# Designing a minibinder for CheW

The target is the purine-binding chemotaxis protein CheW from a Desulfobacteraceae bacterium.

Target sequence: MNQKAFLIFSIDDLLYALSVMDVKHIIRSVAITPLSDAPDLMTGILNMGGSFIPVIDIRRQFNLSPKALQVSDRFIIADACGYTIAFIADTIEGVVELSREPLFGDLLPADIVSSTLFPDIEKFIVGVSQFNNRTVLIYDINTLFPEEEIRLATEALTTNQIEEPA

Starting binder: QIKKWGIKSIKRRFQMKFLHDLQKYLDKAFNKNGGDIKKVVEEVKKELKELAKIYSKELEAYLKSGGDDSVFLRLQ

Predicted complex (target, then binder):
């Protein structure tokens, strides 16, 4: 498989990248079904032809301001931690091959990585690259969201939807 | 609240916000250095220590507050 191909998308005018191998679908903006008692990072449910997919609030994960769903938004359907999830991007820029530079490791002094915040942070970034004269951070979808929150969101569909069939 | 989510999830949110804000610094340095990513990363190394201190302090404050989301608003 081509490890160098990445999906580039934006949130609040910043560029993000994920391995294309982790992306299942990209779809146009559709209504999200709310779910009562949903986990904090879960916006609701996406129904794709009878398959229910949790929509994860990527903006809340980055502690960004809430944003109402726009017609121009795109849903990215991806495999994360062995579960299928969705999240919303402002734009899809395309699928491109990127050259990767490490952001951490050799480029950061060890004393910077000793803080409370930093011992784990290098696990989340595959690298940094450039696209259209902008920087882009390449994330690992399996560490972007806490694994427990992915599991809780997926289980919320089972607990709430199966026990209350339509 | 914090106990149900776990400290790991809260730490992840601070780490992601830090990376989001770091990208703004990288973009600024990128334009300044003619698009050389290696030079960009070297330039922001000088800033990273201060950012790490700020975000570490904010995480500590958030945890001591019992999960007061207004702590996050100071980072925006």
């Amino acid at each position: 498989m081509n490890q160098k191909a990445f999906l580039i998308f934006s949130i609040d005018d910043l560029l993000y990248a994920l391995s294309v191998m982790d992306v299942k679908h990209i779809i146009r903006s559709v209504a999200i079904t709310p779910l009562s008692d949903a986990p904090d990072l879960m916006t609701g449910i996406l129904n794709m032809g009878g398959s229910f997919i949790p929509v994860i609030d990527i903006r809340r994960q980055f502690n960004l301001s809430p944003k109402a769903l726009q017609v121009s938004d795109r849903f990215i359907i991806a495999d994360a931690c062995g579960y299928t999830i969705a999240f919303i991007a402002d734009t899809i820029e395309g699928v491109v091959e990127l050259s990767r530079e490490p952001l951490f490791g050799d480029l950061l002094p060890a004393d910077i990585v000793s803080s409370t915040l930093f011992p784990d942070i290098e696990k989340f970034i595959v690298g940094v690259s450039q696209f259209n004269n902008r920087t882009v951070l390449i994330y690992d979808i399996n560490t972007l969201f806490p694994e427990e929150e992915i599991r809780l969101a997926t289980e919320a569909l089972t607990t709430n939807q199966i026990e209350e069939p339509a | 609240q914090i106990k149900k989510w776990g400290i790991k999830s809260i730490k992840r949110r601070f780490q992601m916000k830090f990376l989001h804000d770091l990208q703004k610094y990288l973009d600024k340095a990128f334009n300044k250095n003619g698009g050389d990513i290696k030079k960009v990363v070297e330039e922001v190394k000088k800033e990273l220590k201060e950012l790490a201190k700020i975000y570490s302090k904010e995480l500590e404050a958030y945890l001591k507050s019992g999960g007061d989301d207004s702590v996050f608003l100071r980072l925006q």

No binding has been measured, and every structure and outcome here comes from a structure prediction model.

## Helices 1 and 2 against the target

With p.Phe14Leu/p.Lys38Arg installed, the binder is predicted to be about equivalent to the starting design, which remains the template. On binder helix 1, residue 14 only grazes the target in either form. On helix 2, Lys38 rests against target Glu101, while the arginine forms a salt bridge with it and reaches target Leu107. The new ion pair brings no evident gain.

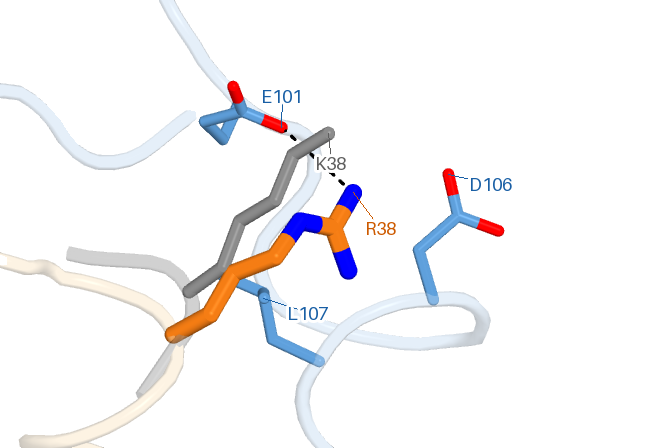
The p.Lys38Arg site with target Glu101, Asp106 and Leu107; in close-ups the old side chain is gray, the new one orange and target residues blue. Dashes in these pictures mark polar contacts in a single prediction; the description keeps to bonds found in a majority of the models.

The binder is next changed by p.Arg12Phe/p.Met16Leu/p.Gly35Glu, with no net effect on predicted binding, so the template stands. Phe12 keeps the arginine's contact with target Phe124 and Pro146, exchanging backbone hydrogen bonds for packing against target Phe145. Leu16, like methionine, sits among target Gln61, Phe62 and Phe124, and adds Leu144. Glu35, in a binder loop, makes no lasting contact.

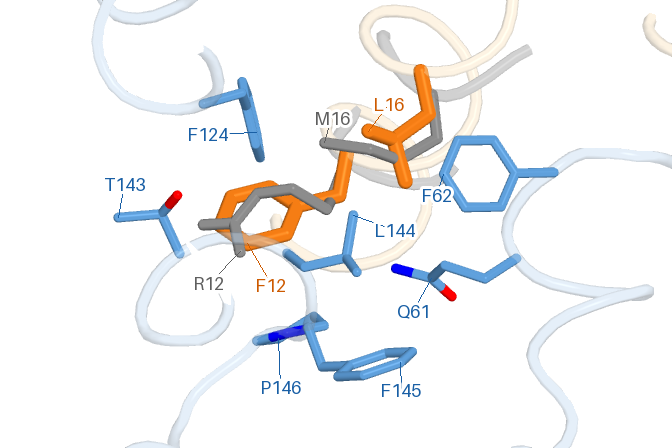
The p.Arg12Phe and p.Met16Leu sites with target Gln61, Phe62, Phe124 and Thr143 through Pro146.

The verdict on p.Arg12Thr/p.Leu19Glu is far poorer predicted binding, and the mutant is dropped. It cannot be placed reliably on the target, so only the old contacts can be read. Binder Leu19 nestles among target Phe104, Ile121, Phe124, Ile125 and Tyr139. Burying a carboxylate there would be costly, making Glu19 the likelier cause, although shortening binder Arg12 may contribute.

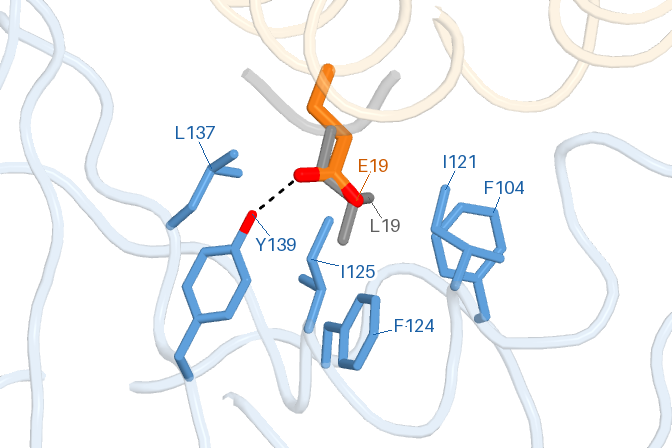
The p.Leu19Glu site with target Phe104, Ile121, Phe124, Ile125, Leu137 and Tyr139.

Between the template and the p.Leu22Gln/p.Lys38Asn/p.Lys49Val mutant, the better predicted binder is the template, which is kept. Gln22 loses the leucine's faint contact with target Leu103, and Asn38 hardly reaches target Glu101. Val49 touches target Pro109 and Ile112 but cannot make the lysine's salt bridge to target Asp111. Binder Leu48 also leaves target Leu108. Helix 2 may be less well seated, but no single substitution can be blamed.

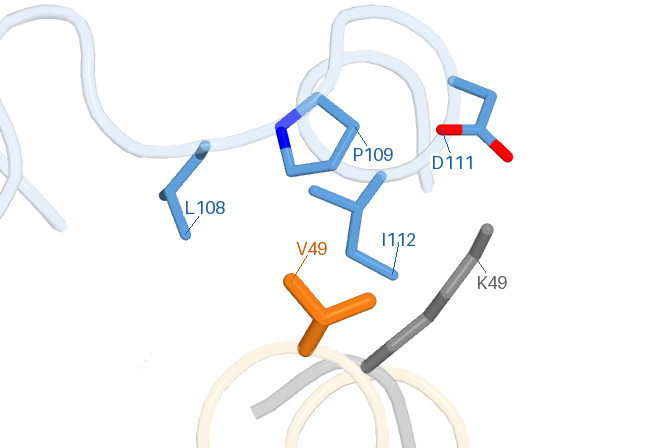
The p.Lys49Val site with target Leu108, Pro109, Asp111 and Ile112.

## Along helix 1 and out to helix 3

The modelled effect of p.Gln15Ala/p.Asp27Asn on binding is roughly neutral, and neither is adopted here. Ala15 still lies against target Ile121 and Phe124, without the glutamine's hydrogen bond to the backbone of target Leu117. Asn27 gives up the aspartate's salt bridge to target Arg134 but keeps its hydrogen bonds to target Thr135. The lost polar links appear dispensable, at least in combination.

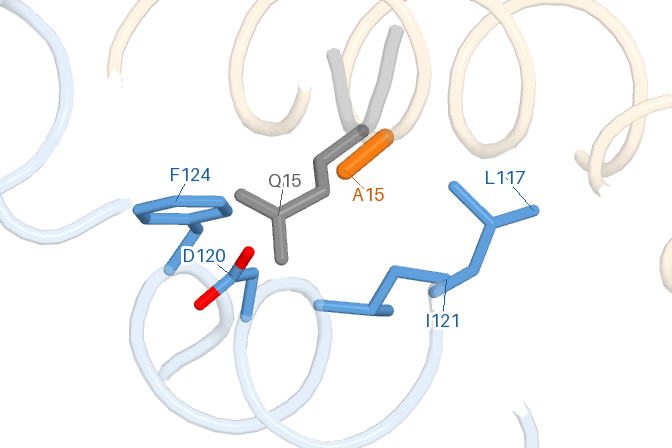
The p.Gln15Ala site with target Leu117, Asp120, Ile121 and Phe124.

Upon p.Leu19Ile/p.His20Tyr/p.Leu59Tyr, the complex is expected to form about as readily, leaving the template unchanged. Ile19 holds target Ile121, Phe124 and Ile125 but loses Phe104 and Tyr139. Tyr20 keeps target Leu14 while giving up the histidine's contact with Leu64 and hydrogen bond to Tyr16. On helix 2, Tyr59 newly reaches target Thr116 and Leu117. Gains may offset losses, and the tolerance of isoleucine fits a need for hydrophobicity at position 19.

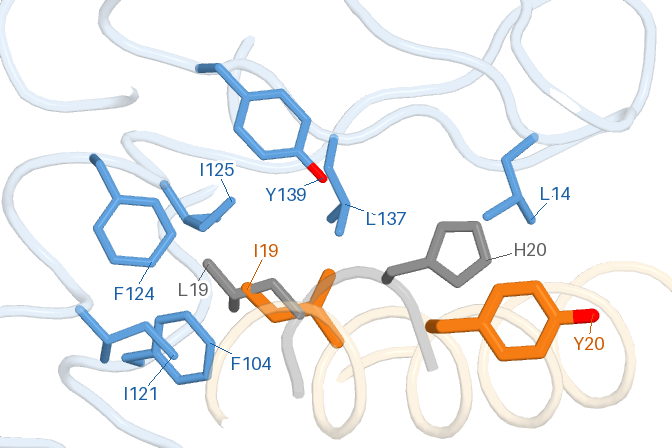
The p.Leu19Ile and p.His20Tyr sites with target Leu14, Phe104, Ile121, Phe124, Ile125, Leu137 and Tyr139.

With p.Arg13Asp/p.Phe72Tyr in place, the model gives a comparable binder, and the template stays. Binder Arg13 lies against target Gln61 and the like-charged Arg60. Aspartate removes that repulsion but engages neither residue. On helix 3, Tyr72 loses the phenylalanine's contact with target Asn63. Any electrostatic relief may be spent on lost packing.

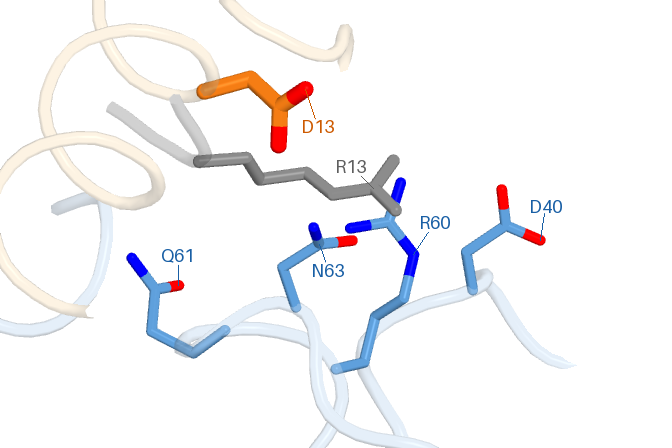
The p.Arg13Asp site with target Asp40, Arg60, Gln61 and Asn63.

The next change is p.Asp27Asn alone. Predicted binding is enhanced, and this mutant becomes the template. The salt bridge to target Arg134 goes, but Asn27 keeps hydrogen bonds to the backbone and side chain of target Thr135 and now also nestles against it. Binder Lys17 gains target Leu64. An amide can both donate and accept hydrogen bonds and is cheaper to desolvate than a carboxylate, which may suit this strand. The contacts do not explain why no benefit appears in the earlier pairing with Ala15.

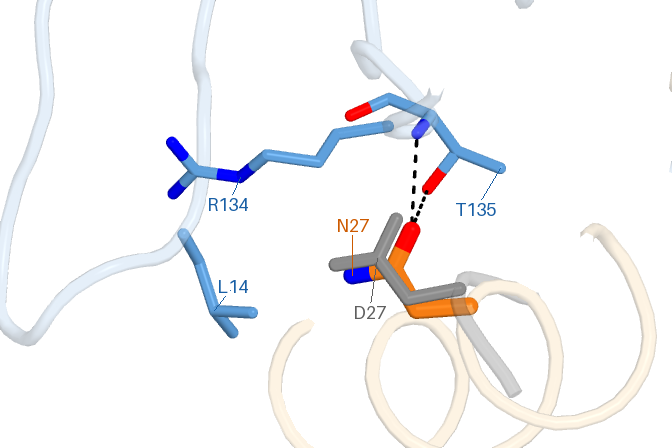
The p.Asp27Asn site with target Leu14, Arg134 and Thr135.

For p.Gln76Glu, the bottom line is that computed binding is essentially unaffected, so glutamine stays. This C-terminal binder residue only brushes target Asn63 and Leu64, and the glutamate drifts clear. So light a contact probably contributes little.

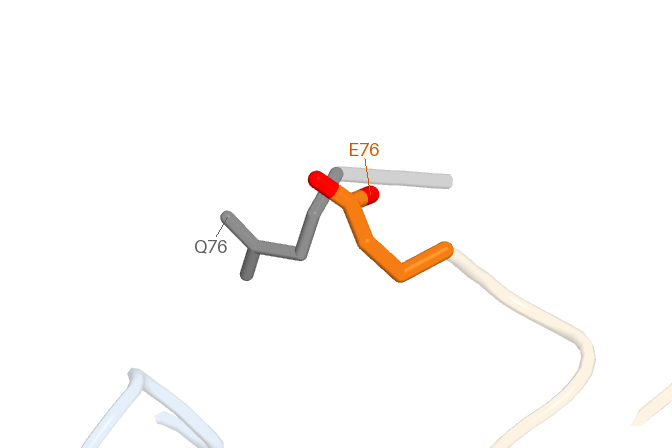
The p.Gln76Glu site, with the old binder laid onto the new pose and no target residue near enough to draw.

## Around target Phe62 and Phe124

Of the template and the p.Arg12Glu/p.Met16Leu/p.Val71Phe mutant, the model favors the mutant, and all three substitutions carry forward. Glu12 stays against target Phe124 and trades the arginine's links to target Pro146 and the Thr143 backbone for a salt bridge with target Lys123. Leu16 matches the methionine's contacts, and binder residue 71 stays off the target in both forms. The charge reversal is a plausible contributor, especially as Leu16 appears in an earlier neutral mutant, but it is not isolated.

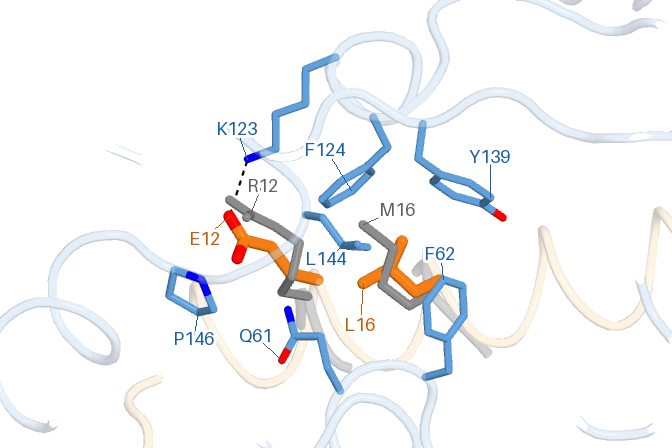
The p.Met16Leu and p.Arg12Glu sites with target Gln61, Phe62, Lys123, Phe124, Tyr139, Leu144 and Pro146.

The predicted effect of p.Lys17Met/p.His20Arg/p.Ala52Phe is favorable, giving a new template. Met17 keeps target Asn63 but releases Leu64. Arg20 replaces the histidine's contacts to target Leu14 and Tyr16 with hydrogen bonds to the backbone of target Phe62 and Asn63. On helix 2, where Ala52 scarcely reaches the target, Phe52 lies against target Ile112, Ser115 and Phe118. Backbone bonding and a better-filled hydrophobic gap could both help. The gain comes even though binder Glu12 loses its salt bridge.

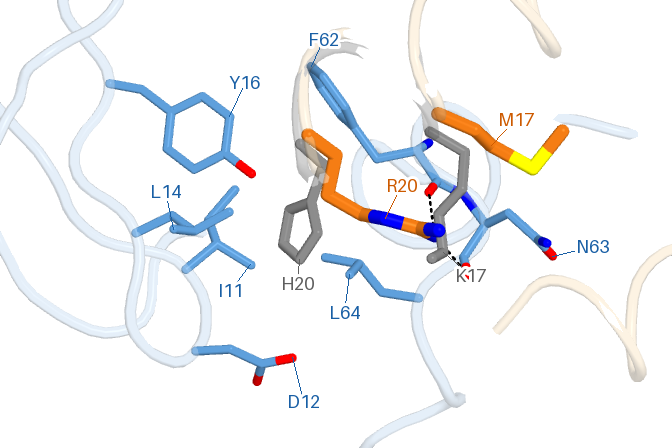
The p.His20Arg and p.Lys17Met sites with target Leu14, Tyr16, Phe62, Asn63 and Leu64.

## The rim of the interface

Following p.Phe30Glu/p.Glu60Ala, the modelled complex forms about as readily, and the template is retained. Binder Phe30 covers target Gln130 and Thr135, whereas the glutamate lies along target Arg134 and hydrogen-bonds to Thr135. Ala60 loses the glutamate's contact with target Leu117. This end of helix 1 seems to accept either aromatic packing or polar bonding.

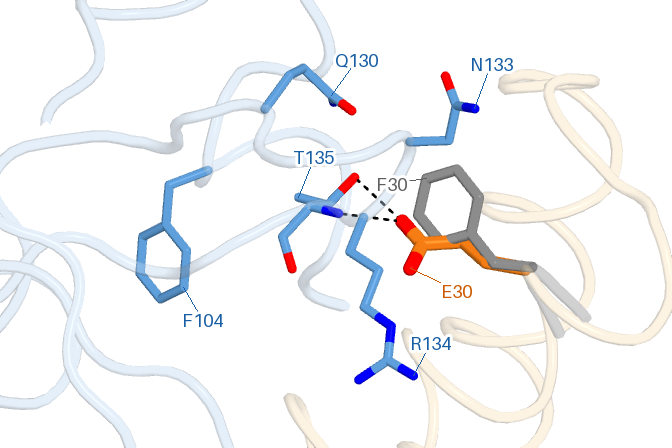
The p.Phe30Glu site with target Phe104, Gln130, Asn133, Arg134 and Thr135.

Carrying p.Leu59Phe/p.Asp69Met, the binder is expected to be on a par with the template, so neither is kept. Phe59 meets target Leu117 just as the leucine does, and binder residue 69, on helix 3, has no persistent partner before or after. The added hydrophobic bulk finds nothing new to hold.

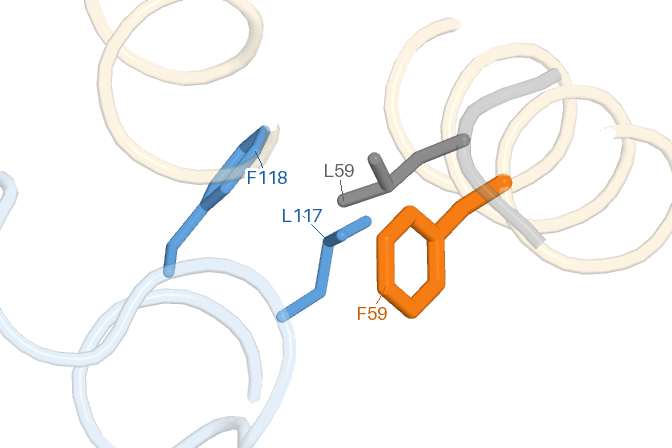
The p.Leu59Phe site with target Leu117 and Phe118.

The binder then receives p.Lys24Arg, which has no appreciable effect on computed binding and is set aside. Arg24 preserves the lysine's contact with target Leu14 and adds a salt bridge to Asp13, in a target loop. As at binder position 38, an extra ion pair yields little, perhaps because water competes for it.

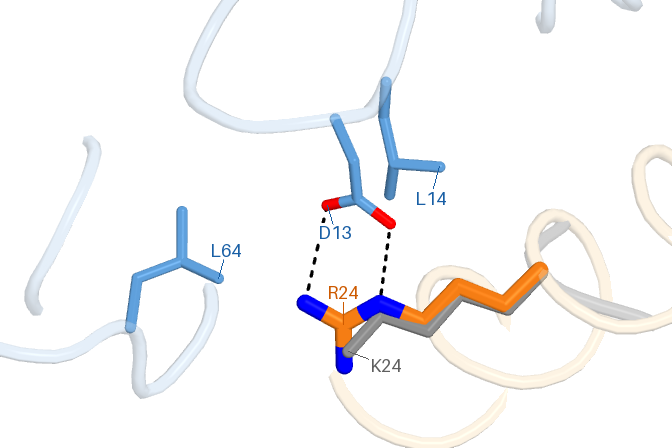
The p.Lys24Arg site with target Asp13, Leu14 and Leu64.

## The target surface from Ile112 to Ile121

The outcome for p.Gln15Ala/p.Lys45Arg is improved predicted binding, and both enter the template. Ala15 sheds the glutamine's hydrogen bonds to the backbone of target Asp120 and Ile121, and sits against target Phe118, Pro119 and Ile121. Residue 45 moves from target Asp106 and Leu107 to Ile112. A small side chain may let helix 1 settle against this loop, but Ala15 is also in an earlier neutral mutant, so the gain may depend on Arg45 or on the intervening substitutions.

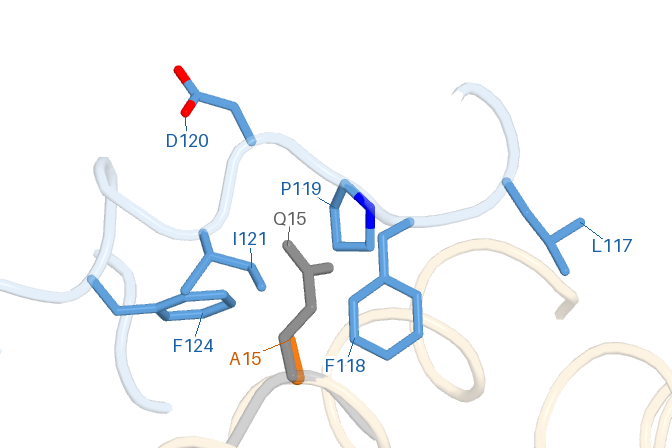
The p.Gln15Ala site with target Leu117 through Ile121 and Phe124.

Set against the p.Asn27Gln/p.Phe52Tyr/p.Leu75Phe mutant, the template is the better predicted binder and is kept. The longer Gln27 still bonds to target Thr135 and extends to Asn133 and Arg134. Tyr52 retains target Phe118 and Ile121 but shifts from Val113, Ser114 and Ser115 toward Leu108 and Ile112. Binder residue 75 goes from grazing target Asn63 to a backbone hydrogen bond with it. The tyrosine hydroxyl or the longer amide may fit poorly, but the contacts do not settle the cause.

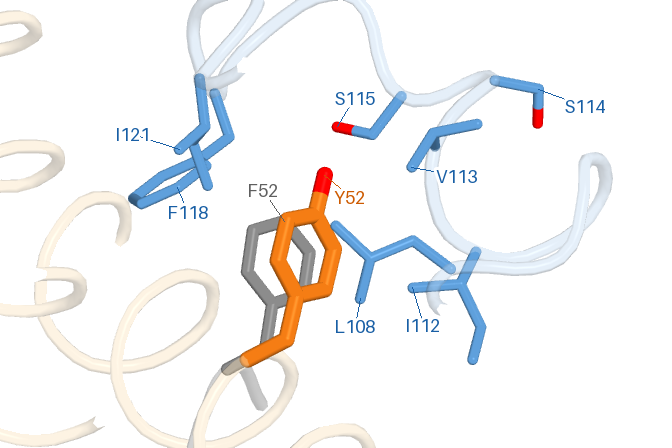
The p.Phe52Tyr site with target Leu108, Ile112 through Ser115, Phe118 and Ile121.

## The whole interface

The best design is the template carrying p.Arg12Glu/p.Gln15Ala/p.Met16Leu/p.Lys17Met/p.His20Arg/p.Asp27Asn/p.Lys45Arg/p.Ala52Phe/p.Val71Phe. It is predicted to bind far better than the starting design, with a confidently modelled interface.

Final binder: QIKKWGIKSIKERFALMFLRDLQKYLNKAFNKNGGDIKKVVEEVRKELKELFKIYSKELEAYLKSGGDDSFFLRLQ

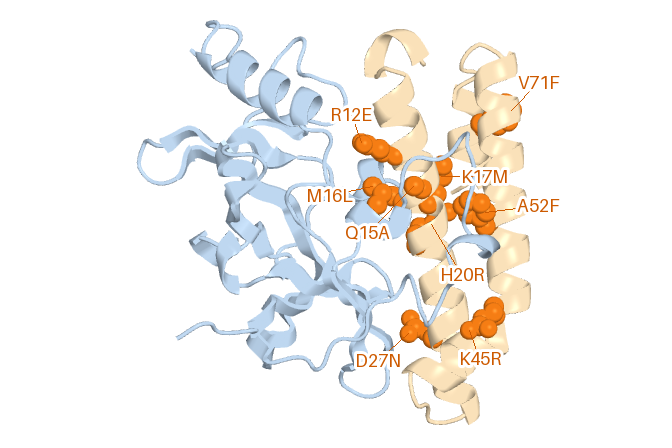
The whole final complex, with the target pale blue, the binder pale orange and side chains that differ from the start as orange spheres.

The predictions favor a hydrophobic center on binder helix 1, with Leu16 against target Phe62 and Phe124, and Leu19 among target Phe104, Ile121, Phe124 and Ile125. They also favor a small residue at binder position 15 and phenylalanine at 52, both beside target Phe118 and Ile121, though each arrives with other substitutions.

Around that center, the model prefers hydrogen bonds to the target backbone: binder Arg20 to Phe62 and Asn63, binder Gln23 to Leu15 and Thr135, and binder Asn27 to Thr135. Asn27 is the only improvement shown in isolation. Binder Glu12 pairs with target Lys123 in the final model, while the long side chains at binder positions 45 and 49 lie against target Ile112.

Above all, the predictions argue against a charge at binder position 19. More tentatively, they discourage shortening binder Lys38 and Lys49 or making position 22 polar, and likewise the combination of Gln27, Tyr52 and Phe75. Extra salt bridges at binder positions 24 and 38, and larger side chains at 59, offer no evident predicted gain.